# Side-chain changes in a nanobody designed against a Sphingobium S24 family peptidase

The target was an S24 family peptidase from Sphingobium, possibly a single domain of the full protein.

Target sequence: MSTPAERLRFARERAGFQSAKDAAASLGVPASTYIGHENGSRGIPRDRAPQYARKFKVTEEWLLYGKGEVDAEPEVPEGAERVVQVPLLGDVPAGPVREAVRHSRGFVLIPESEAPKDSYALRVSGESMNVHAPNGCTIIINPNDIDLFEGRRYVVRTGEGEATFKEYREGPARLVAVSTYDDYEDIRLGGEPIEVLGRVISVTTRL

The site consisted mostly of loops, comprising target residues Ile146 to Glu150, Glu170 to Ala173, Leu189, Gly190, Pro193 and Ile194, with Tyr168 and Val196 on strands. The binder was a 113-residue nanobody.

Starting sequence: DVQLVESGGGLVQPGGSLRLSCAASESISKRAPRAWYRQGPGEQRELVAVIYSTGGIDYADSVKGRFTISRDNAKNMVYLLMSNLRPEDTAVYYCNRMVGRPWGQGTQVTVSS

Here is the predicted structure of the unmutated complex.
């Protein structure tokens, strides 16, 4: 069970700050103050927690209490931001996404700042992730982001099976369904690695 | 392409030690999980050790107490220190991100008297 200090250190390192001093400088917080929060000698003040959560792109709830989503949703500025077309595909591409675009079924419009290179969209079929991605919704996949981090979601393929959408958890390392149904079994990692086809970075649902 | 390159293998006597290295290209996240696997002659590939993104570590029972996994985030390196080696540890050792393809070429460890 992690502590707020341990979660803060994890968030700092994940955000790319090599040292606590670098993070403190970027935050505008005295180094001794920040280090005390990260090493656990003092609790993270509730007044300060929003600043840390925003800087490191994590949720305040997870930082303070270890609950909920790790990743904060990015703020989307209104107005003049360019949008790009992300191809909607019928299935995970077998080869490069550029080749699959010729067979796309349409496009999804996404702000340019939220559409990593080579992103594509798929329509979800099934209920295994229905808490976050109901059947029939559209998910956006970054095929270049395949490194596994706790709480992130991925399109994966197992053996000869179809591509599927799962959440990664640690302790033990596994892929899980996040569903209102409880009959999906975890896929334990530890034998042959499972093929990770990309990170699911957003979900779009028609209303 | 993303690459992990294994090195440090060799021939060693029983009871000896080796340190394996896993170099990752800059495109691979420094904090992503890393695992060592091995495949002995005629055996299936098996997990040996893993260091998780959270810093947690697990070992296979067969190597617990003899092998130590570690990482150097600044260099994007992961190591496997193998001590008190046995003939049964003879295998090709592979580093992987716990995400399928591709496997590297691996590094051969041979423990023989």
């Amino acid at each position: 069970m992690s502590t707020p200090a341990e979660r803060l250190r994890f968030a700092r390192e994940r955000a790319g700050f090599q040292s606590a001093k670098d993070a403190a400088a970027s935050l505008g917080v005295p180094a001794s103050t920040y280090i005390g929060h990260e090493n656990g000698s003092r609790g993270i003040p509730r007044d300060r927690a929003p600043q840390y959560a925003r800087k490191f792109k994590v949720t305040e709830e997870w930082l303070l209490y270890g609950k909920g989503e790790v990743d904060a949703e990015p703020e989307v500025p209104e107005g003049a931001e360019r949008v790009v077309q992300v191809p909607l595909l019928g299935d995970v591409p077998a080869g490069p996404v550029r080749e699959a675009v010729r067979h796309s079924r349409g496009f999804v419009l996404i702000p340019e700042s939220e559409a990593p290179k080579d992103s594509y969209a798929l329509r979800v079929s099934g209920e295994s992730m229905n808490v976050h991605a109901p059947n029939g919704c559209t998910i956006i996949i970054n095929p270049n982001d395949i490194d596994l981090f706790e709480g992130r979601r991925y399109v994966v393929r197992t053996g000869e099976g179809e591509a599927t959408f799962k959440e990664y958890r640690e302790g033990p390392a596994r892929l899980v369904a996040v569903s209102t149904y409880d009959d999906y079994e975890d896929i334990r990692l530890g034998g042959e690695p499972i093929e990770v086809l990309g990170r699911v970075i957003s979900v779009t649902t028609r209303l | 392409d993303v690459q992990l390159v294994e090195s440090g293998g060799g021939l060693v006597q029983p009871g000896g030690s080796l340190r394996l290295s896993c170099a990752a290209s800059e495109s691979i996240s420094k904090r992503a999980p890393r695992a060592w696997y091995r495949q002995g002659p005629g055996e299936q590939r098996e997990l040996v050790a893993v260091i998780y993104s959270t810093g947690g570590i697990d070992y296979a029972d067969s190597v617990k107490g003899r092998f130590t996994i570690s990482r150097d985030n600044a260099k994007n390196m992961v190591y496997l220190l193998m001590s008190n080696l046995r003939p049964e540890d003879t295998a090709v050792y592979y580093c992987n991100r716990m995400v399928g393809r591709p496997w590297g070429q691996g590094t051969q460890v041979t423990v023989s008297s």

Numbering is sequential along each chain and follows no antibody scheme. All structures and outcomes were computed, and none was confirmed by experiment. Each round altered the binder in the current lead, the best design up to that point, and compared the variant with it.

## Round 1: alanine in place of Arg101

With alanine at position 101, the variant was predicted to bind about as well as the current lead. Arg101, in CDR3, had formed a salt bridge with target Glu195, whereas alanine made no stable contact. The bridge therefore seemed to contribute little overall. The starting design remained the lead.

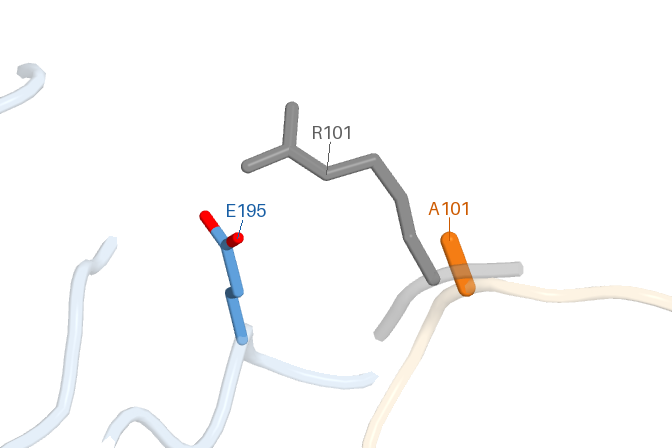
Alanine (new side chain, orange) in place of Arg101 (old side chain, gray), with target Glu195 (blue). The close-ups each come from a single predicted structure, whose polar contacts are dashed; a bond that most other predictions lack is treated as absent in the text.

## Round 2: phenylalanine in place of Ser29, proline in place of Tyr52, leucine in place of Gly100

With these changes introduced, the predicted verdict was severe impairment. Binder Ser29 and Gly100 had hydrogen-bonded through their backbones to target Asp147 and Ile194, respectively, while Tyr52 lay against target Glu170 and Ala173. The variant could not be placed reliably and was discarded. Proline removes an aromatic ring and restricts the backbone, but its share of the loss was not isolated.

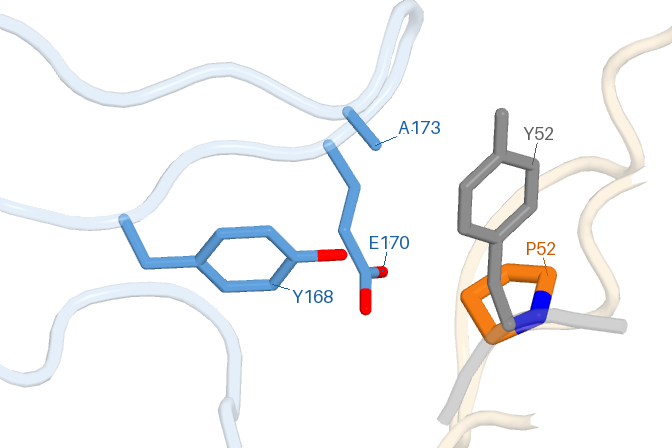
Proline in place of Tyr52, with target Tyr168, Glu170 and Ala173.

## Round 3: tryptophan in place of Asn96, arginine in place of Val99, lysine in place of Arg101

These CDR3 changes greatly compromised predicted affinity. Asn96 had rested on target Pro193, Val99 on Leu148 and Val196, and Arg101 had paired with Glu195. No dependable pose emerged, and the lead was kept. Added bulk and a charge facing nonpolar residues were both plausible causes.

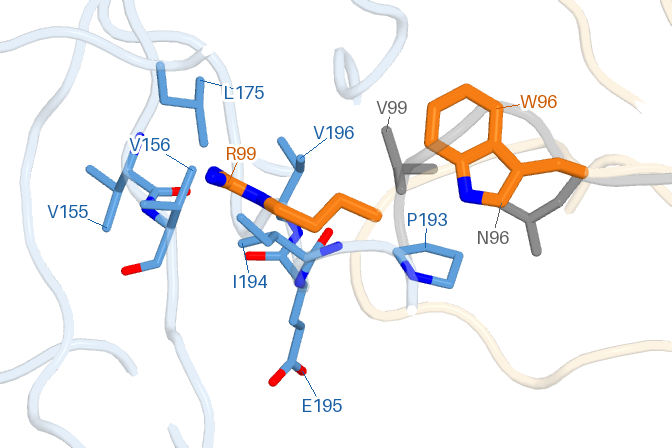
Arginine in place of Val99 and tryptophan in place of Asn96, overlaid on the earlier pose, with target Val155, Val156, Leu175 and Pro193 to Val196.

## Round 4: arginine in place of Asn96

Arginine at position 96 was predicted to be far worse and was not retained. Asparagine had packed against target Pro193, but the variant's placement was uncertain. A long, charged side chain may have fitted poorly beside the proline ring.

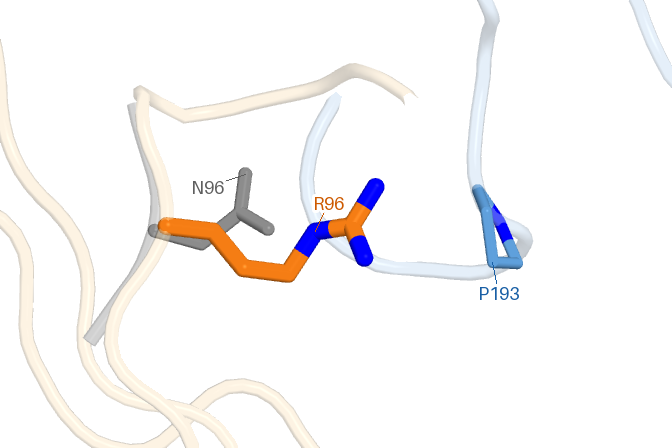
Arginine in place of Asn96, with target Pro193.

## Round 5: leucine in place of Ile28, tryptophan in place of Thr54, leucine in place of Arg97

The predicted effect of this set was much weaker binding. Binder Ile28 had only grazed target Asp147, but Thr54 had hydrogen-bonded to Glu170, and Arg97 had packed on Ile146 and formed a salt bridge with Asp147. The variant had no reliable pose and was dropped. Removing partners for both acidic residues may have been responsible.

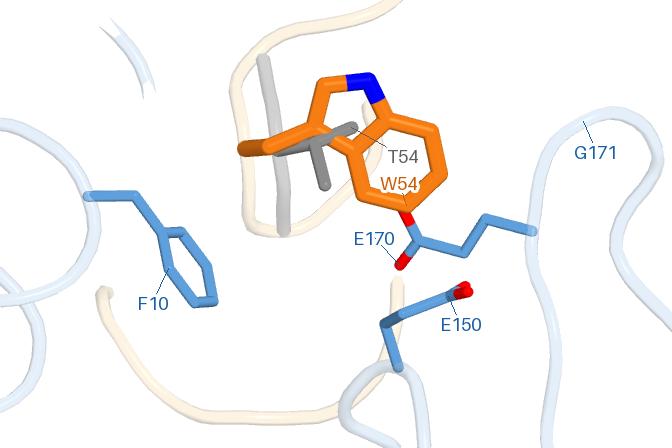
Tryptophan in place of Thr54, overlaid on the earlier pose, with target Phe10, Glu150, Glu170 and Gly171.

## Round 6: lysine in place of Tyr52

Lysine at this CDR2 position was strongly unfavorable for predicted binding. Tyrosine had covered target Glu170 and Ala173, and without it the complex was not modelled convincingly. A positive charge near the glutamate apparently could not replace the ring's broad surface. The lead was unchanged.

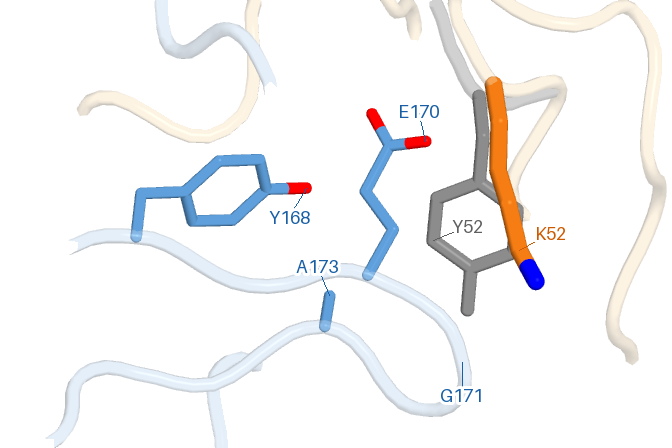
Lysine in place of Tyr52, with target Tyr168, Glu170, Gly171 and Ala173.

## Round 7: valine in place of Asn96

The valine variant was predicted to bind more weakly than the current lead and was set aside. It also lacked a trustworthy pose, although the penalty was smaller than with arginine. Since a compact, nonpolar residue fared poorly too, asparagine's particular shape or polarity may have mattered beside target Pro193.

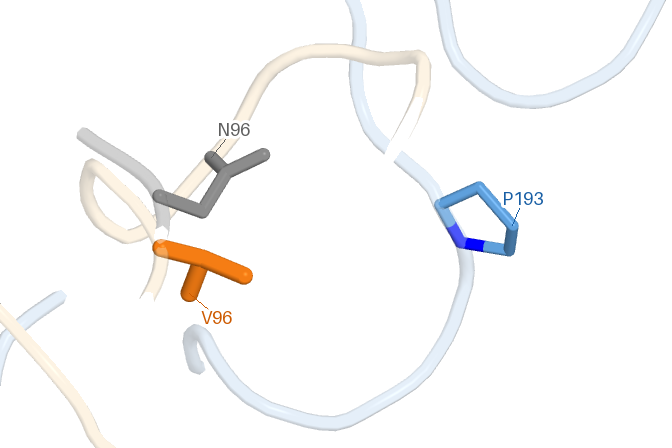
Valine in place of Asn96, with target Pro193.

## Round 8: leucine in place of Lys30, tryptophan in place of Ala32, threonine in place of Arg101

Once these changes were made, the computed verdict was a large impairment. Binder Lys30 had made no lasting contact, Ala32 had sat against target Asp147, and Arg101 had bridged to Glu195. The variant gave no credible pose and was discarded. Because round 1 had shown that bridge to be dispensable, crowding by tryptophan was a reasonable but untested explanation.

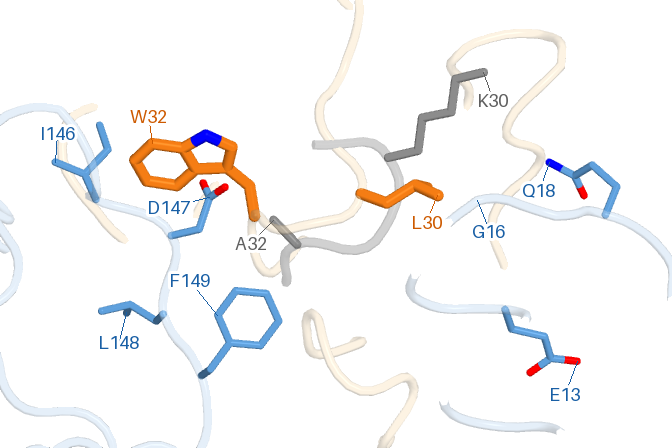
Tryptophan in place of Ala32 and leucine in place of Lys30, with target Glu13, Gly16, Gln18 and Ile146 to Phe149.

## Round 9: valine in place of Arg101

Valine at position 101 boosted predicted affinity, and the variant became the current lead. Like alanine, it gave up the salt bridge to target Glu195 and formed no persistent contact, so the contacts did not explain the gain. Its branched side chain may have influenced the shape of CDR3.

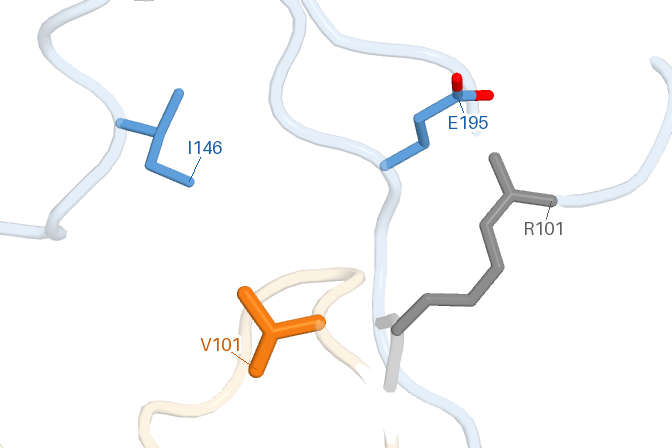
Valine in place of Arg101, with target Ile146 and Glu195.

## Round 10: leucine in place of Met98

Leucine at this CDR3 position was predicted to be far worse, and methionine was kept. Met98 had packed against target Ala173, whereas the variant could not be positioned with confidence. Both residues are hydrophobic, but branched leucine is less adaptable and may not have suited this particular binding arrangement.

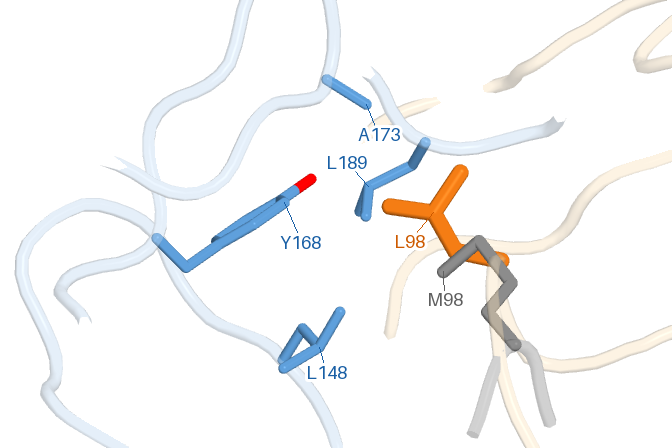
Leucine in place of Met98, with target Leu148, Tyr168, Ala173 and Leu189.

## Round 11: serine in place of Pro33, threonine in place of Val99, arginine in place of Val101

This combination was predicted to give stronger binding, and the variant became the current lead. Pro33, in CDR1, had simply packed on target Leu148. Serine, which has the backbone NH that proline lacks, hydrogen-bonded backbone to backbone with Leu148. It also bonded to that backbone through its side chain, and to target Tyr168 and Glu170.

Binder Val99 had touched target Ile146, Leu148 and Val196. Threonine packed on Ile194 and Val196 and formed a backbone hydrogen bond with Ile194. The restored Arg101 lay on target Pro193, where valine had made no stable contact.

The pose also shifted. Binder Arg34 gained a salt bridge to target Asp147, Ser53 bonded to the Glu150 backbone, and framework Tyr37 moved from Gly191 to Gly190. Binder Thr54 and Arg97 lost packing against Glu170 and Asp147, respectively. The richer hydrogen bonding probably helped, although no single change could be credited.

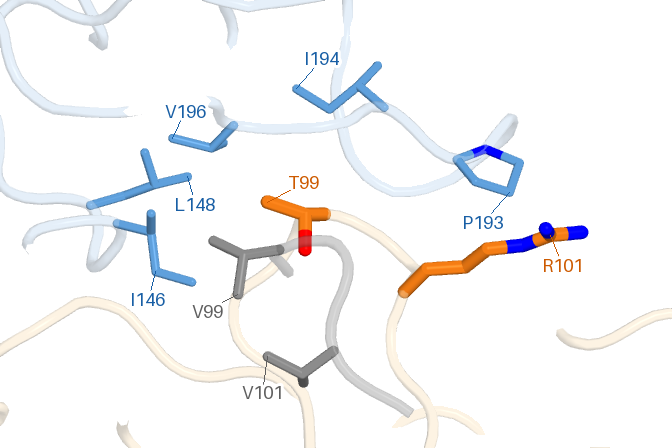
Threonine in place of Val99 and arginine in place of Val101, with target Ile146, Leu148, Pro193, Ile194 and Val196.

## Round 12: leucine in place of Asp58

Leucine at this CDR2 position was highly unfavorable for modelled binding and was not kept. Aspartate had only brushed target Gly171 and Pro172, and leucine made no stable contact. Binder Leu47 gained packing on target Gly190 and Thr99 on Leu148, while Arg101 left Pro193. These modest differences did not account for so large a loss.

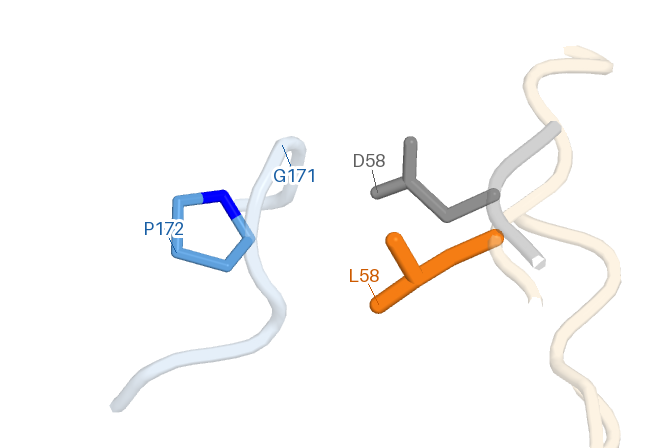
Leucine in place of Asp58, with target Gly171 and Pro172.

## Round 13: tryptophan in place of Ser53, arginine in place of Thr54, leucine in place of Thr99

This variant was predicted to bind far more weakly than the current lead. Binder Ser53 and Thr54 had both hydrogen-bonded to target Glu170 and contacted Glu150, while Thr99 had lain along Ile194 and Val196. No reliable pose was found, and the lead stood. The larger residues may have disrupted the close fit that small hydroxyl side chains allowed.

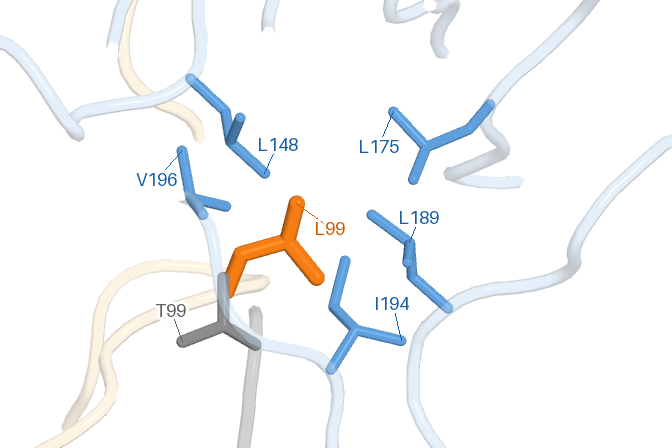
Leucine in place of Thr99, overlaid on the earlier pose, with target Leu148, Leu175, Leu189, Ile194 and Val196.

## Round 14: lysine in place of Arg31, lysine in place of Tyr52, aspartate in place of Gly100

With these changes, the predicted verdict was marked impairment, and none was retained. Binder Arg31 and Gly100 had made only glancing contact with target Phe149 and Pro193, respectively. Tyr52 had packed across Glu170, Gly171 and Ala173 and hydrogen-bonded to the Ala173 backbone. The variant's pose was unresolved. Given round 6, losing the tyrosine may have been enough.

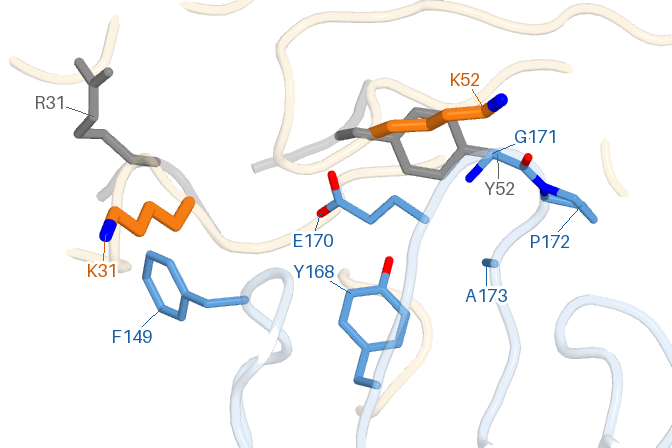
Lysines in place of Tyr52 and Arg31, overlaid on the earlier pose, with target Phe149, Tyr168 and Glu170 to Ala173.

## Round 15: proline in place of Ser29, aspartate in place of Ser33, serine in place of Thr99

These changes compromised predicted affinity and were not carried forward. Pro29 packed on target Asp147 as serine had, and Ser99 moved its backbone bond from target Ile194 to Val196. Asp33 kept a hydrogen bond to target Tyr168 but lost those to Leu148 and Glu170, and brought a negative charge close to that glutamate. Binder Ser53 also lost bonds to Glu150 and Glu170. Repulsion may have loosened this region, outweighing gains such as a bond from binder Tyr52 to target Gly171.

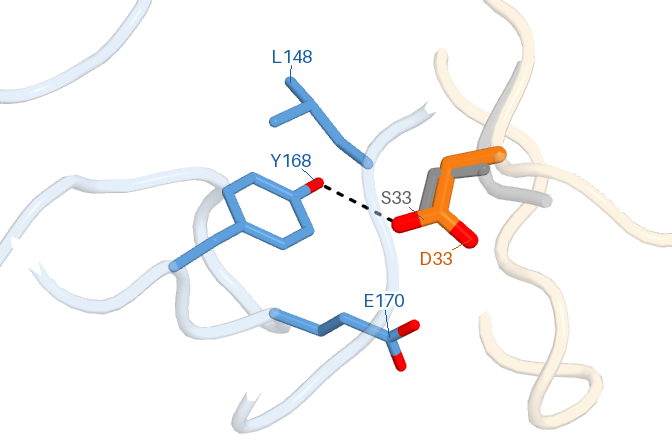
Aspartate in place of Ser33, with target Leu148, Tyr168 and Glu170.

## Round 16: asparagine in place of Ser29, valine in place of Lys30, tyrosine in place of Ser33

This CDR1 set was predicted to be much worse, leaving the lead in place. Asn29 made a backbone bond to target Asp147 and packed on Phe149, while Val30 lost lysine's faint contact with Phe149. Tyr33 kept only the backbone pairing with target Leu148, forfeiting serine's bonds to Tyr168 and Glu170. Binder Thr99 and Arg101 also lost packing on Ile194 and Pro193. The ring may have been too large for serine's niche.

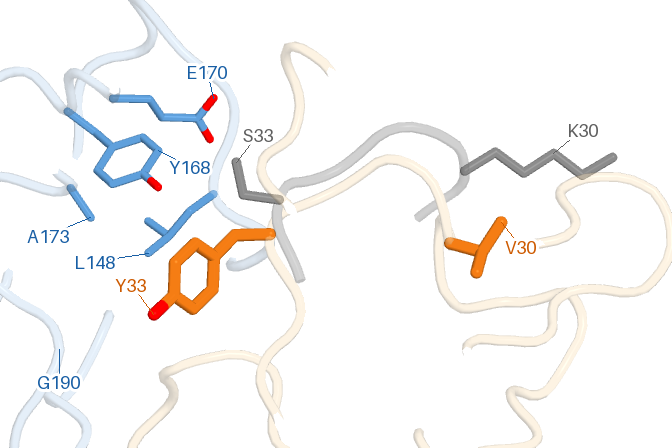
Tyrosine in place of Ser33 and valine in place of Lys30, with target Leu148, Tyr168, Glu170, Ala173 and Gly190.

## Round 17: glycine in place of Arg31, glutamate in place of Asp58, leucine in place of Met98

The predicted effect of these changes was stronger binding, and the variant became the current lead. Like their predecessors, Gly31 only skimmed target Phe149, and Glu58 only skimmed Gly171 and Pro172. Met98 had packed on target Leu189 in the shifted pose, whereas leucine packed on Tyr168 and Ala173. Binder Ser33 lost its side-chain bond to the Leu148 backbone.

The same leucine had been very costly in round 10. The shifted pose or the accompanying changes may have made room for it, but its own contribution was not isolated.

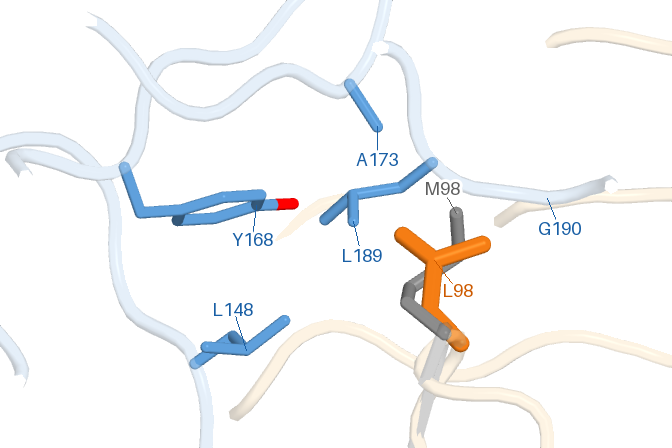
Leucine in place of Met98, with target Leu148, Tyr168, Ala173, Leu189 and Gly190.

## The final design

The round 17 variant was the best overall, with a confidently modelled interface and far better predicted binding than the start. It carried Gly31, Ser33, Glu58, Leu98 and Thr99, with position 101 back at arginine.

Final sequence: DVQLVESGGGLVQPGGSLRLSCAASESISKGASRAWYRQGPGEQRELVAVIYSTGGIEYADSVKGRFTISRDNAKNMVYLLMSNLRPEDTAVYYCNRLTGRPWGQGTQVTVSS

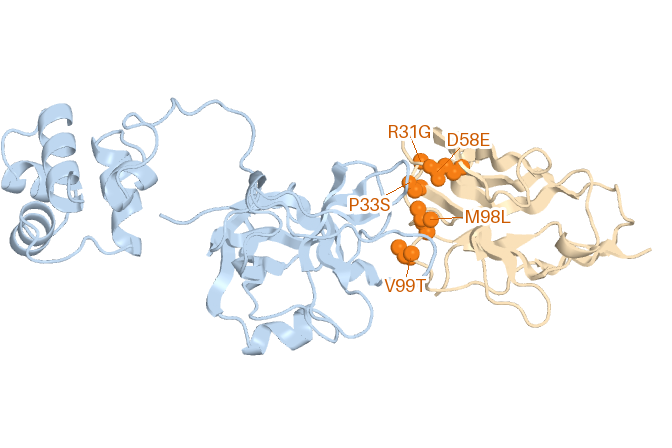
The final complex, with the target pale blue, the binder pale orange and side chains that differ from the start as orange spheres.

## What the predictions favored at this site

The predictions favored small hydroxyl side chains at binder positions 33, 53 and 54, all bonding to target Glu170, with Ser33 also engaging Tyr168 and the Leu148 backbone. Target Asp147 was met by the positive charges of binder Arg34 and Arg97, and by compact Ser29 and Ala32. Binder Tyr52 supplied an aromatic surface across target Glu170, Gly171 and Ala173.

In CDR3, the favored design kept asparagine at 96, placed a hydrophobic residue at 98 against target Tyr168 and Ala173, and paired the Thr99 backbone with target Ile194. The choice between leucine and methionine at 98 depended on context, and a salt bridge from position 101 to target Glu195 was dispensable.

Single changes argued against lysine at binder position 52, arginine or valine at 96, and leucine at 58, where both acidic residues appeared in leads. Combined changes suggested, less firmly, avoiding bulky residues at 32, 33, 53, 54 and 99, and a negative charge at 33 beside target Glu170.